# Shaping a nanobody against a bacterial ester cyclase

Target, a bacterial ester cyclase (possibly one domain of it): MAADAGILIQRWFEEVWNQKRIEAMEELSSPDAISHGHTAQPIGMAEFREFARSMQAAFPDIHFTLEKPVVEGDRAAAFWRAEMTHMGTFLGIPATGGKVSIHGIAMGREQGGKMVESWNSWDQMGLMQQIGAVSPPLMF

Starting nanobody: QVQLQESGGGLVQAGGSLRLSCAVSGITVSKYNMYWYRQAPGKQRELVAIIAIEGRTKYADSAKGRFTISRDNTKNTVYLQMDNLKPEDTAVYYCNALNEYGSYWGQGTQVTVSS

Computed backbone of the complex, before any changes:
Amino acid sequence: MAADAGILIQRWFEEVWNQKRIEAMEELSSPDAISHGHTAQPIGMAEFREFARSMQAAFPDIHFTLEKPVVEGDRAAAFWRAEMTHMGTFLGIPATGGKVSIHGIAMGREQGGKMVESWNSWDQMGLMQQIGAVSPPLMF
Amino acid sequence: QVQLQESGGGLVQAGGSLRLSCAVSGITVSKYNMYWYRQAPGKQRELVAIIAIEGRTKYADSAKGRFTISRDNTKNTVYLQMDNLKPEDTAVYYCNALNEYGSYWGQGTQVTVSS
Repeated sequence: MAADAGILIQRWFEEVWNQKRIEAMEELSSPDAISHGHTAQPIGMAEFREFARSMQAAFPDIHFTLEKPVVEGDRAAAFWRAEMTHMGTFLGIPATGGKVSIHGIAMGREQGGKMVESWNSWDQMGLMQQIGAVSPPLMF
Repeated sequence: QVQLQESGGGLVQAGGSLRLSCAVSGITVSKYNMYWYRQAPGKQRELVAIIAIEGRTKYADSAKGRFTISRDNTKNTVYLQMDNLKPEDTAVYYCNALNEYGSYWGQGTQVTVSS
């Protein structure tokens, strides 16, 4: 029984990010899944896990809220907002205690009931500005 | 070999108090963000409280003013003091430790608040 891409994207944000259920990555995604939009090159699940852990360590209260996904065929896209507090060091910037609000869009492609590819466009510059960093975008 | 062991749950009447403990071995609590989560039957797990590595705390709206997270680094233990308990606080409570190198969960302790 295949889940549609809209359900998978909603479960991804709720379970992996909001509930910090890291094991949900393997339940929801193919082991060969790739993710675009975090660096100049796509990353795999291992790199995404490290990225997520780094974000969660620096922003331990990070919480995503999604608009209803738009679904067509094996693809879904959703606008999201994230709220968090800068409570740990991120990219060398010590915790400021500042509140951070950013938004983005995620799109995912499903195959066989699992996510196999995602595209992410999110407010990386806004995050860096809100924590007081003047460093380049995360695209290095 | 990392172990987080919750205790202190049980049955309590509404308006009562409980203190949950999370005894930790295999890691040092002061190097991790420490969390309490809870999960009621049929519901998704939800955040209750955080104490960050640097000591800052944060609470879910449902917990503010009633619950207090704290840690004792000499005992490598994290606590959740729960006062003025309500039936809607009934859940399994989980301890979680997270930093950039690892994430660990306890087995949970049941809290049941009777009306």

The site combines a helical stretch of the target, including R53, Q56 and A57, with loops carrying K20, P60, D61 and M87. Numbering is sequential along each chain, and residues belong to the nanobody unless marked as the target's. All structures and binding effects here are computed, not measured.

## Round 1

Q: What does Y35W do in CDR1?

A: It is predicted to bind far worse. Y35 rests against target K20 and P60 and hydrogen-bonds to the P60 backbone. Tryptophan is bulkier and lacks the hydroxyl, which may be why the variant cannot be placed reliably.

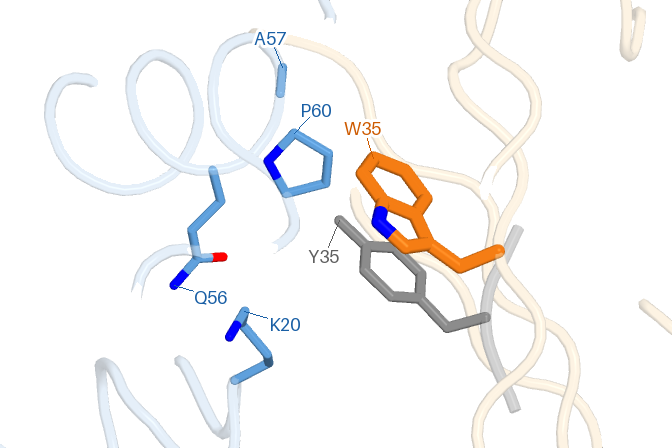
Y35W, with the old side chain gray, the new one orange, and target K20, Q56, A57 and P60 blue. In every panel, a dashed line is a polar contact in that particular model; the text follows the consensus of the predictions, so the two can differ.

## Round 2

Q: How does Y101R fare in CDR3?

A: Predicted binding is essentially unchanged, so tyrosine stays. Either side chain only grazes target R53, suggesting little is at stake in this pose.

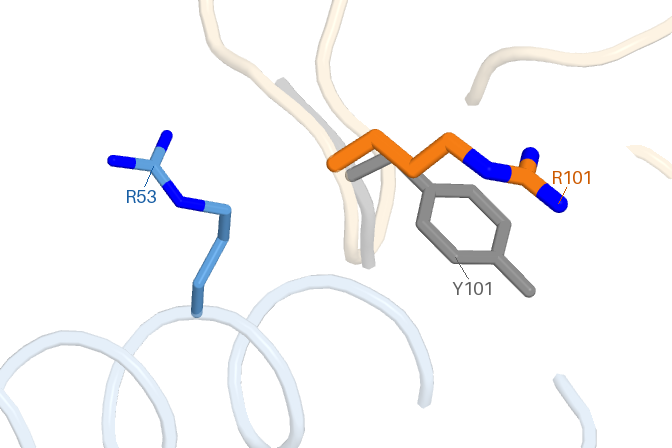
Y101R beside target R53.

## Round 3

Q: What follows from L98Y in CDR3?

A: It is predicted to destabilize the complex severely. L98 lies against target Q56 and A57. A larger side chain with a polar tip may fit poorly there, but no dependable pose shows how.

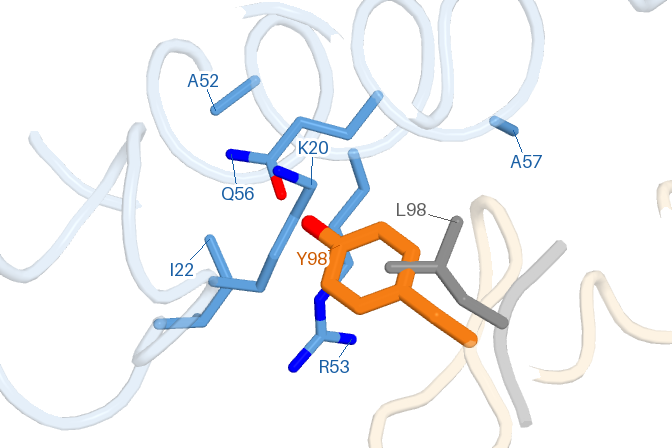
L98Y near target K20, R53, Q56 and A57.

## Round 4

Q: What happens with N33K in CDR1?

A: It comes out far behind in the prediction. N33 hydrogen-bonds to the backbone of target A57 and touches target P60. The variant's placement is uncertain; a long, charged lysine plausibly cannot fit so near the backbone.

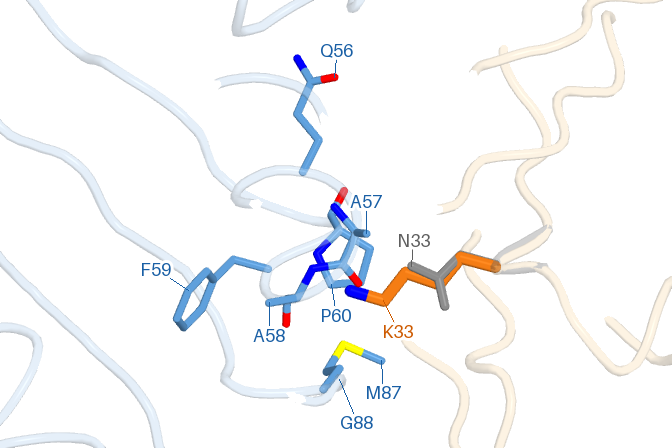
N33K laid onto the earlier pose, near target A57, P60 and M87.

## Round 5

Q: How does N33T/Y35R/I50P, spanning CDR1 and CDR2, compare?

A: Predicted binding is far worse. All three original residues touch target P60, and I50 also meets target D61. With no reliable pose, the blame cannot be divided.

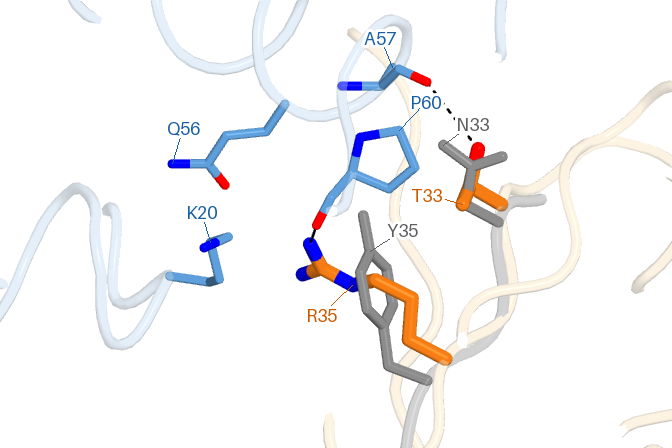
Y35R and N33T with target K20, Q56, A57 and P60.

## Round 6

Q: What about Y35R/L98K/E100R, in CDR1 and CDR3?

A: This set is predicted to destabilize the complex greatly. It replaces two packing residues and E100, which only skims the target helix. Added positive charge near target K20 and R53 could be repulsive, though the pose is unresolved.

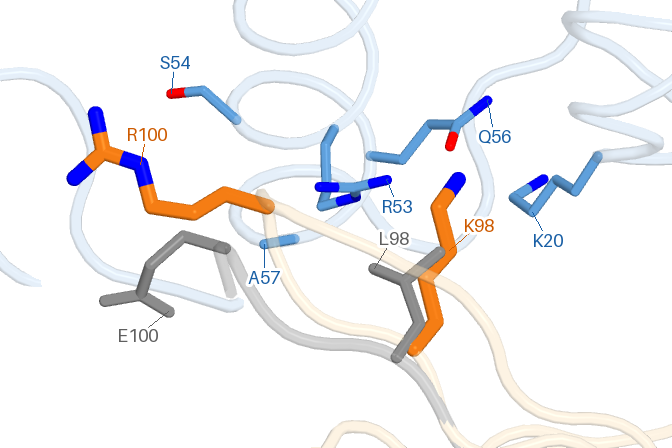
E100R and L98K laid onto the earlier pose, near target K20, R53 and A57.

## Round 7

Q: What does R56M do in CDR2?

A: It is predicted to bind better and becomes the best design so far. Arginine meets only target G97, while methionine also reaches target M87 and A95, and I50 gains contact with that M87. A flexible, nonpolar chain seems to suit this patch.

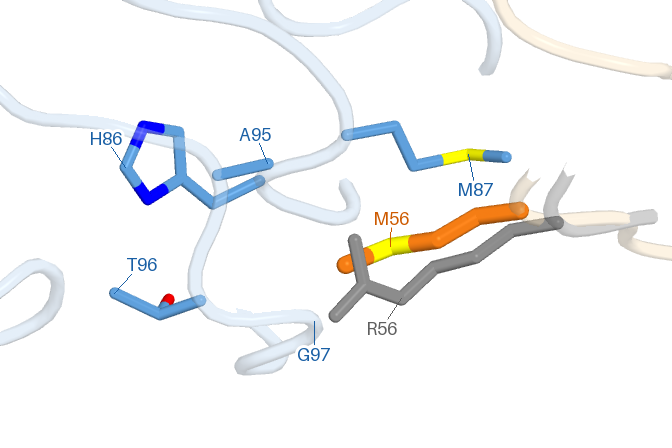
R56M among target M87, A95 and G97.

## Round 8

Q: How does L98F fare in CDR3?

A: The prediction is about level, so leucine stays. Phenylalanine keeps target Q56 and A57 and adds target R53, while framework R45 bonds to the backbone of target Q19, all without clear benefit. Since a ring is tolerated, tyrosine's hydroxyl may have been the trouble in round 3.

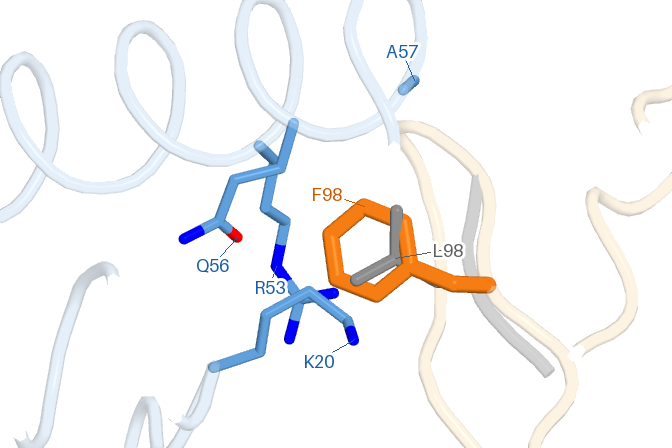
L98F with target K20, R53, Q56 and A57.

## Round 9

Q: What comes of N33V in CDR1?

A: It is predicted to stabilize the complex and is carried forward. Valine trades the hydrogen bond to target A57 for packing and still touches target P60, although M56 loses target A95. Compact size may matter more here than polarity.

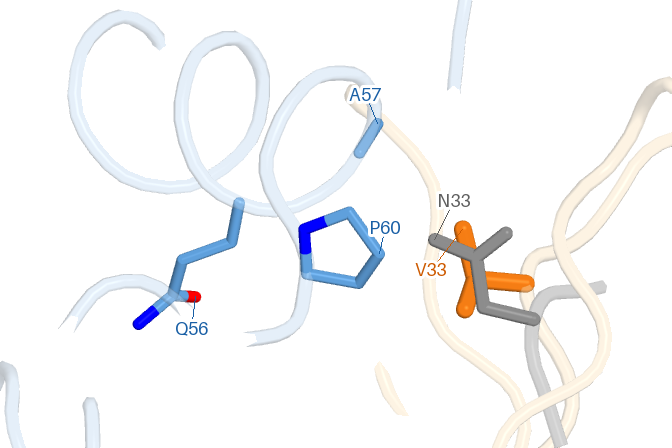
N33V beside target Q56, A57 and P60.

## Round 10

Q: How does T57A/E100D/G102D, in CDR2 and CDR3, compare?

A: It comes out behind in the prediction and is dropped. Position 57 only brushes target M87 either way. E100's packing against target S54 disappears, neither aspartate finds a steady partner, and K58 ends up near the like-charged target K99. No single replacement can be blamed.

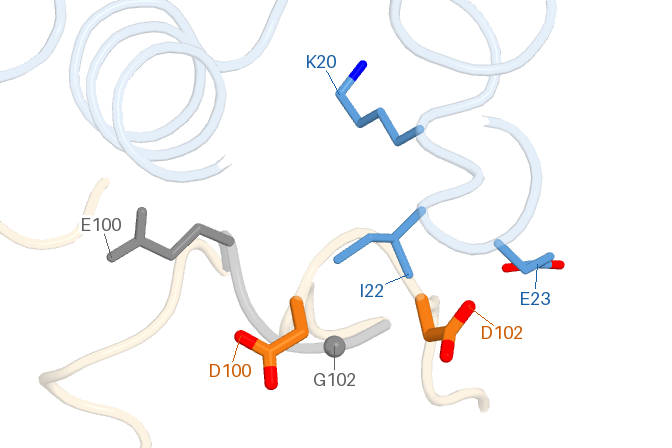
E100D and G102D, with the old binder laid onto the new pose, near target K20, I22 and E23.

## Round 11

Q: What does K58I do in CDR2?

A: The variant is predicted to bind far worse. Isoleucine still touches target D61 and M87 and adds target T85, but cannot form lysine's salt bridge to that aspartate, the likely cause. Elsewhere, I50 loses target M87, E54 loses target G88, and R45 approaches the like-charged target R21.

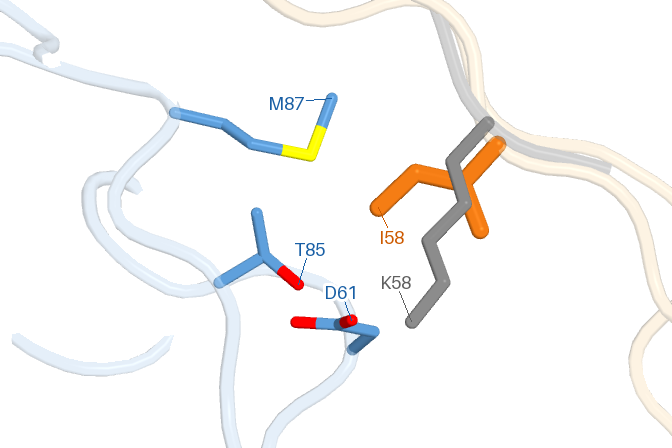
K58I with target D61, T85 and M87.

## Round 12

Q: What follows from Y35M/E54D/K58L, in CDR1 and CDR2?

A: The prediction puts it far behind. M35 touches target P60 without the hydrogen bond, the shorter D54 loses glutamate's bonds to target T89 and A95, and L58 gives up the salt bridge. Any of these polar losses could contribute.

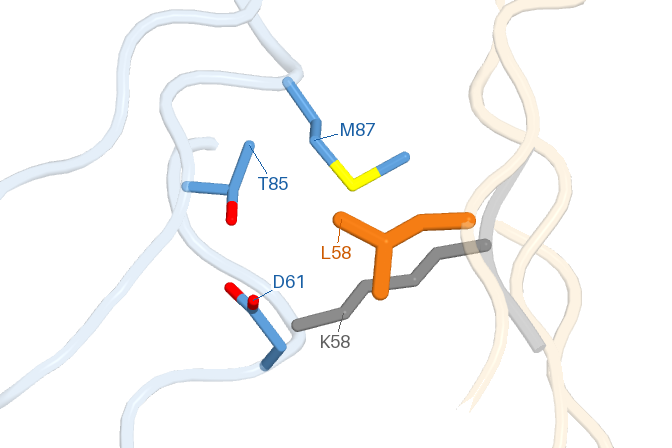
K58L with target D61, T85 and M87.

## Round 13

Q: How does G102P fare in CDR3?

A: It comes out ahead in the prediction and joins R56M and N33V. Glycine grazes target R53 and proline makes no lasting contact, so the effect looks indirect. Proline may stiffen the loop: neighboring Y101 now lies against target I22 and E23. M56 also regains target A95.

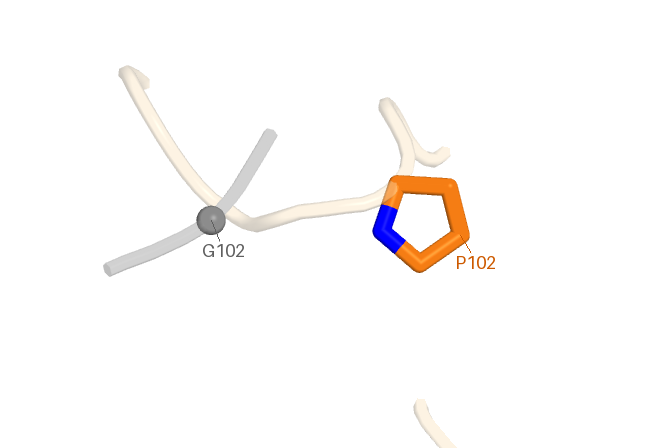
G102P, with the old binder laid onto the new pose and no target residue near enough to draw.

## Round 14

Q: What happens with S103D in CDR3?

A: Predicted binding holds about steady, and serine stays. Its hydrogen bond to target E23 gives way to two neighboring negative charges, and Y101 loses a bond to target E26. These contacts do not explain the even result.

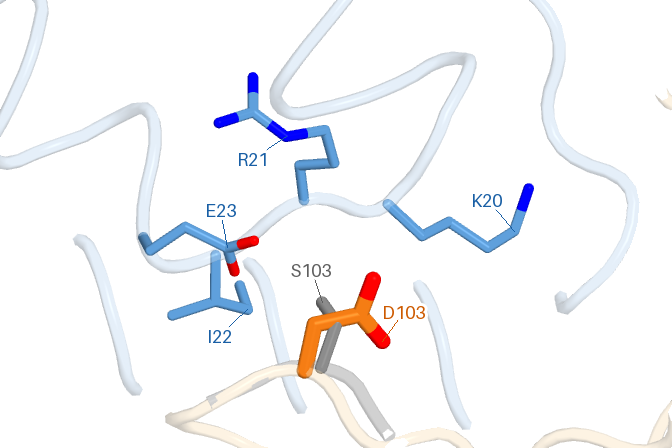
S103D near target K20, R21, I22 and E23.

## Round 15

Q: How does V33N/L98F/S103D, in CDR1 and CDR3, compare?

A: It is predicted to bind better and becomes the best design so far. N33 restores its bond to the backbone of target A57, and F98 adds target R53. D103 leaves target E23 for a salt bridge with target K20, which also gains hydrogen bonds from Y37 and N96 but loses Y35. Y101 exchanges target E23 and E26 for target R49.

Separately, L98F and S103D made little difference, and V33N undoes an earlier gain. The benefit therefore seems to depend on the combination, perhaps through the network around target K20.

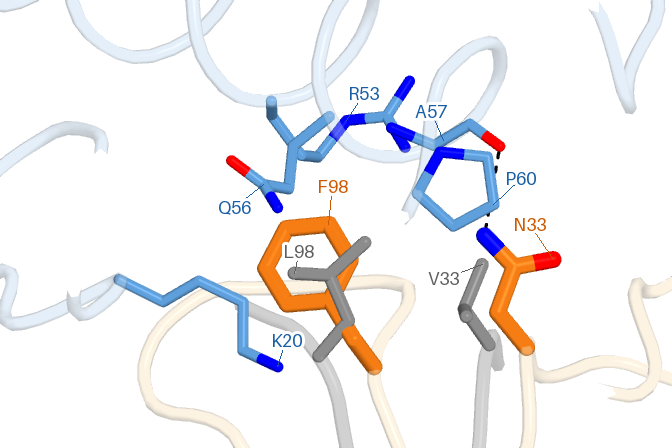
L98F and V33N with target K20, R53, Q56, A57 and P60.

## Round 16

Q: What does I50Y do in CDR2?

A: It is predicted to destabilize the complex sharply. I50 nestles among target P60, D61 and M87. Tyrosine is probably too large for that space, though the variant has no trustworthy pose.

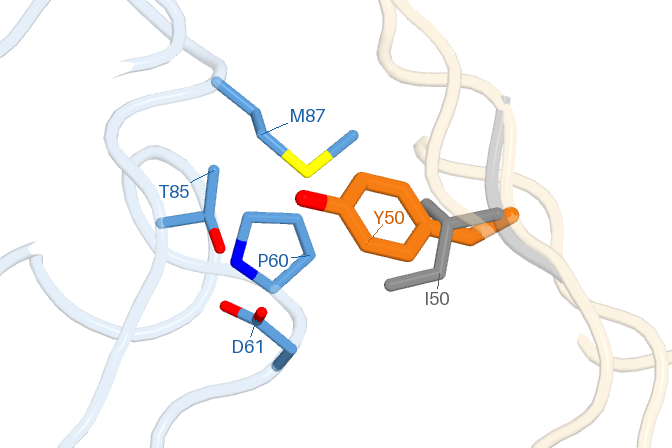
I50Y laid onto the earlier pose, near target P60, D61, T85 and M87.

## Round 17

Q: What comes of I50N at the same position?

A: Predicted binding is far worse, so isoleucine stays. Asparagine only skims target P60 and M87, suggesting the spot needs nonpolar bulk. New contacts from L47 to target D61 and from Y101 to target Q56 do not compensate.

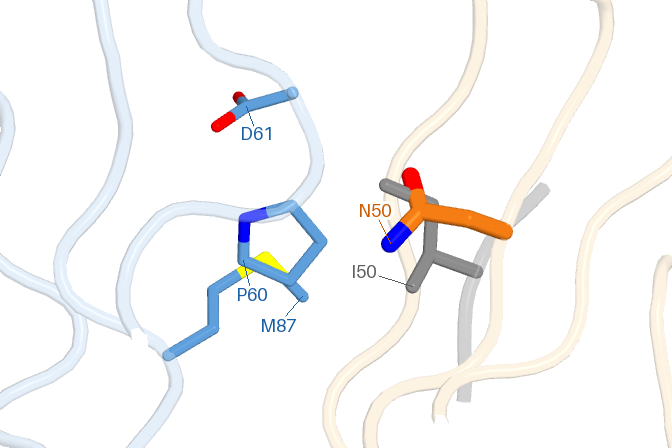
I50N beside target P60, D61 and M87.

## What this target wants

The best design overall carries R56M/L98F/G102P/S103D. It has a confidently modelled interface and is predicted to bind far better than the start.

Final nanobody: QVQLQESGGGLVQAGGSLRLSCAVSGITVSKYNMYWYRQAPGKQRELVAIIAIEGMTKYADSAKGRFTISRDNTKNTVYLQMDNLKPEDTAVYYCNAFNEYPDYWGQGTQVTVSS

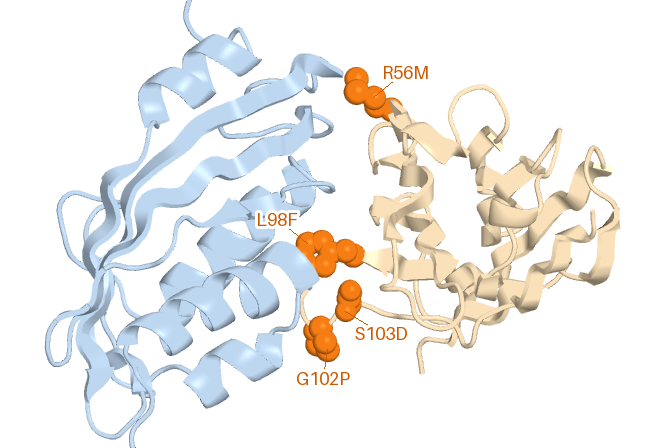
The final complex, with the target pale blue, the binder pale orange and side chains that differ from the start as orange spheres.

Around target P60, the predictions favor a close fit: compact asparagine or valine at 33, tyrosine with its bond to the target backbone at 35, and isoleucine at 50. Along the neighboring loops, they favor lysine at 58 to pair with target D61 and methionine at 56 against target M87. E54 bonds to target T89, though it was never changed alone.

In CDR3, the predictions accept leucine or phenylalanine at 98 against the target helix and favor proline at 102. Aspartate at 103 is favored only in combination, where it joins Y37 and N96 around target K20.

They argue against tryptophan at 35, lysine at 33, tyrosine at 98, a bulky or polar residue at 50, and trading the salt bridge at 58 for nonpolar packing.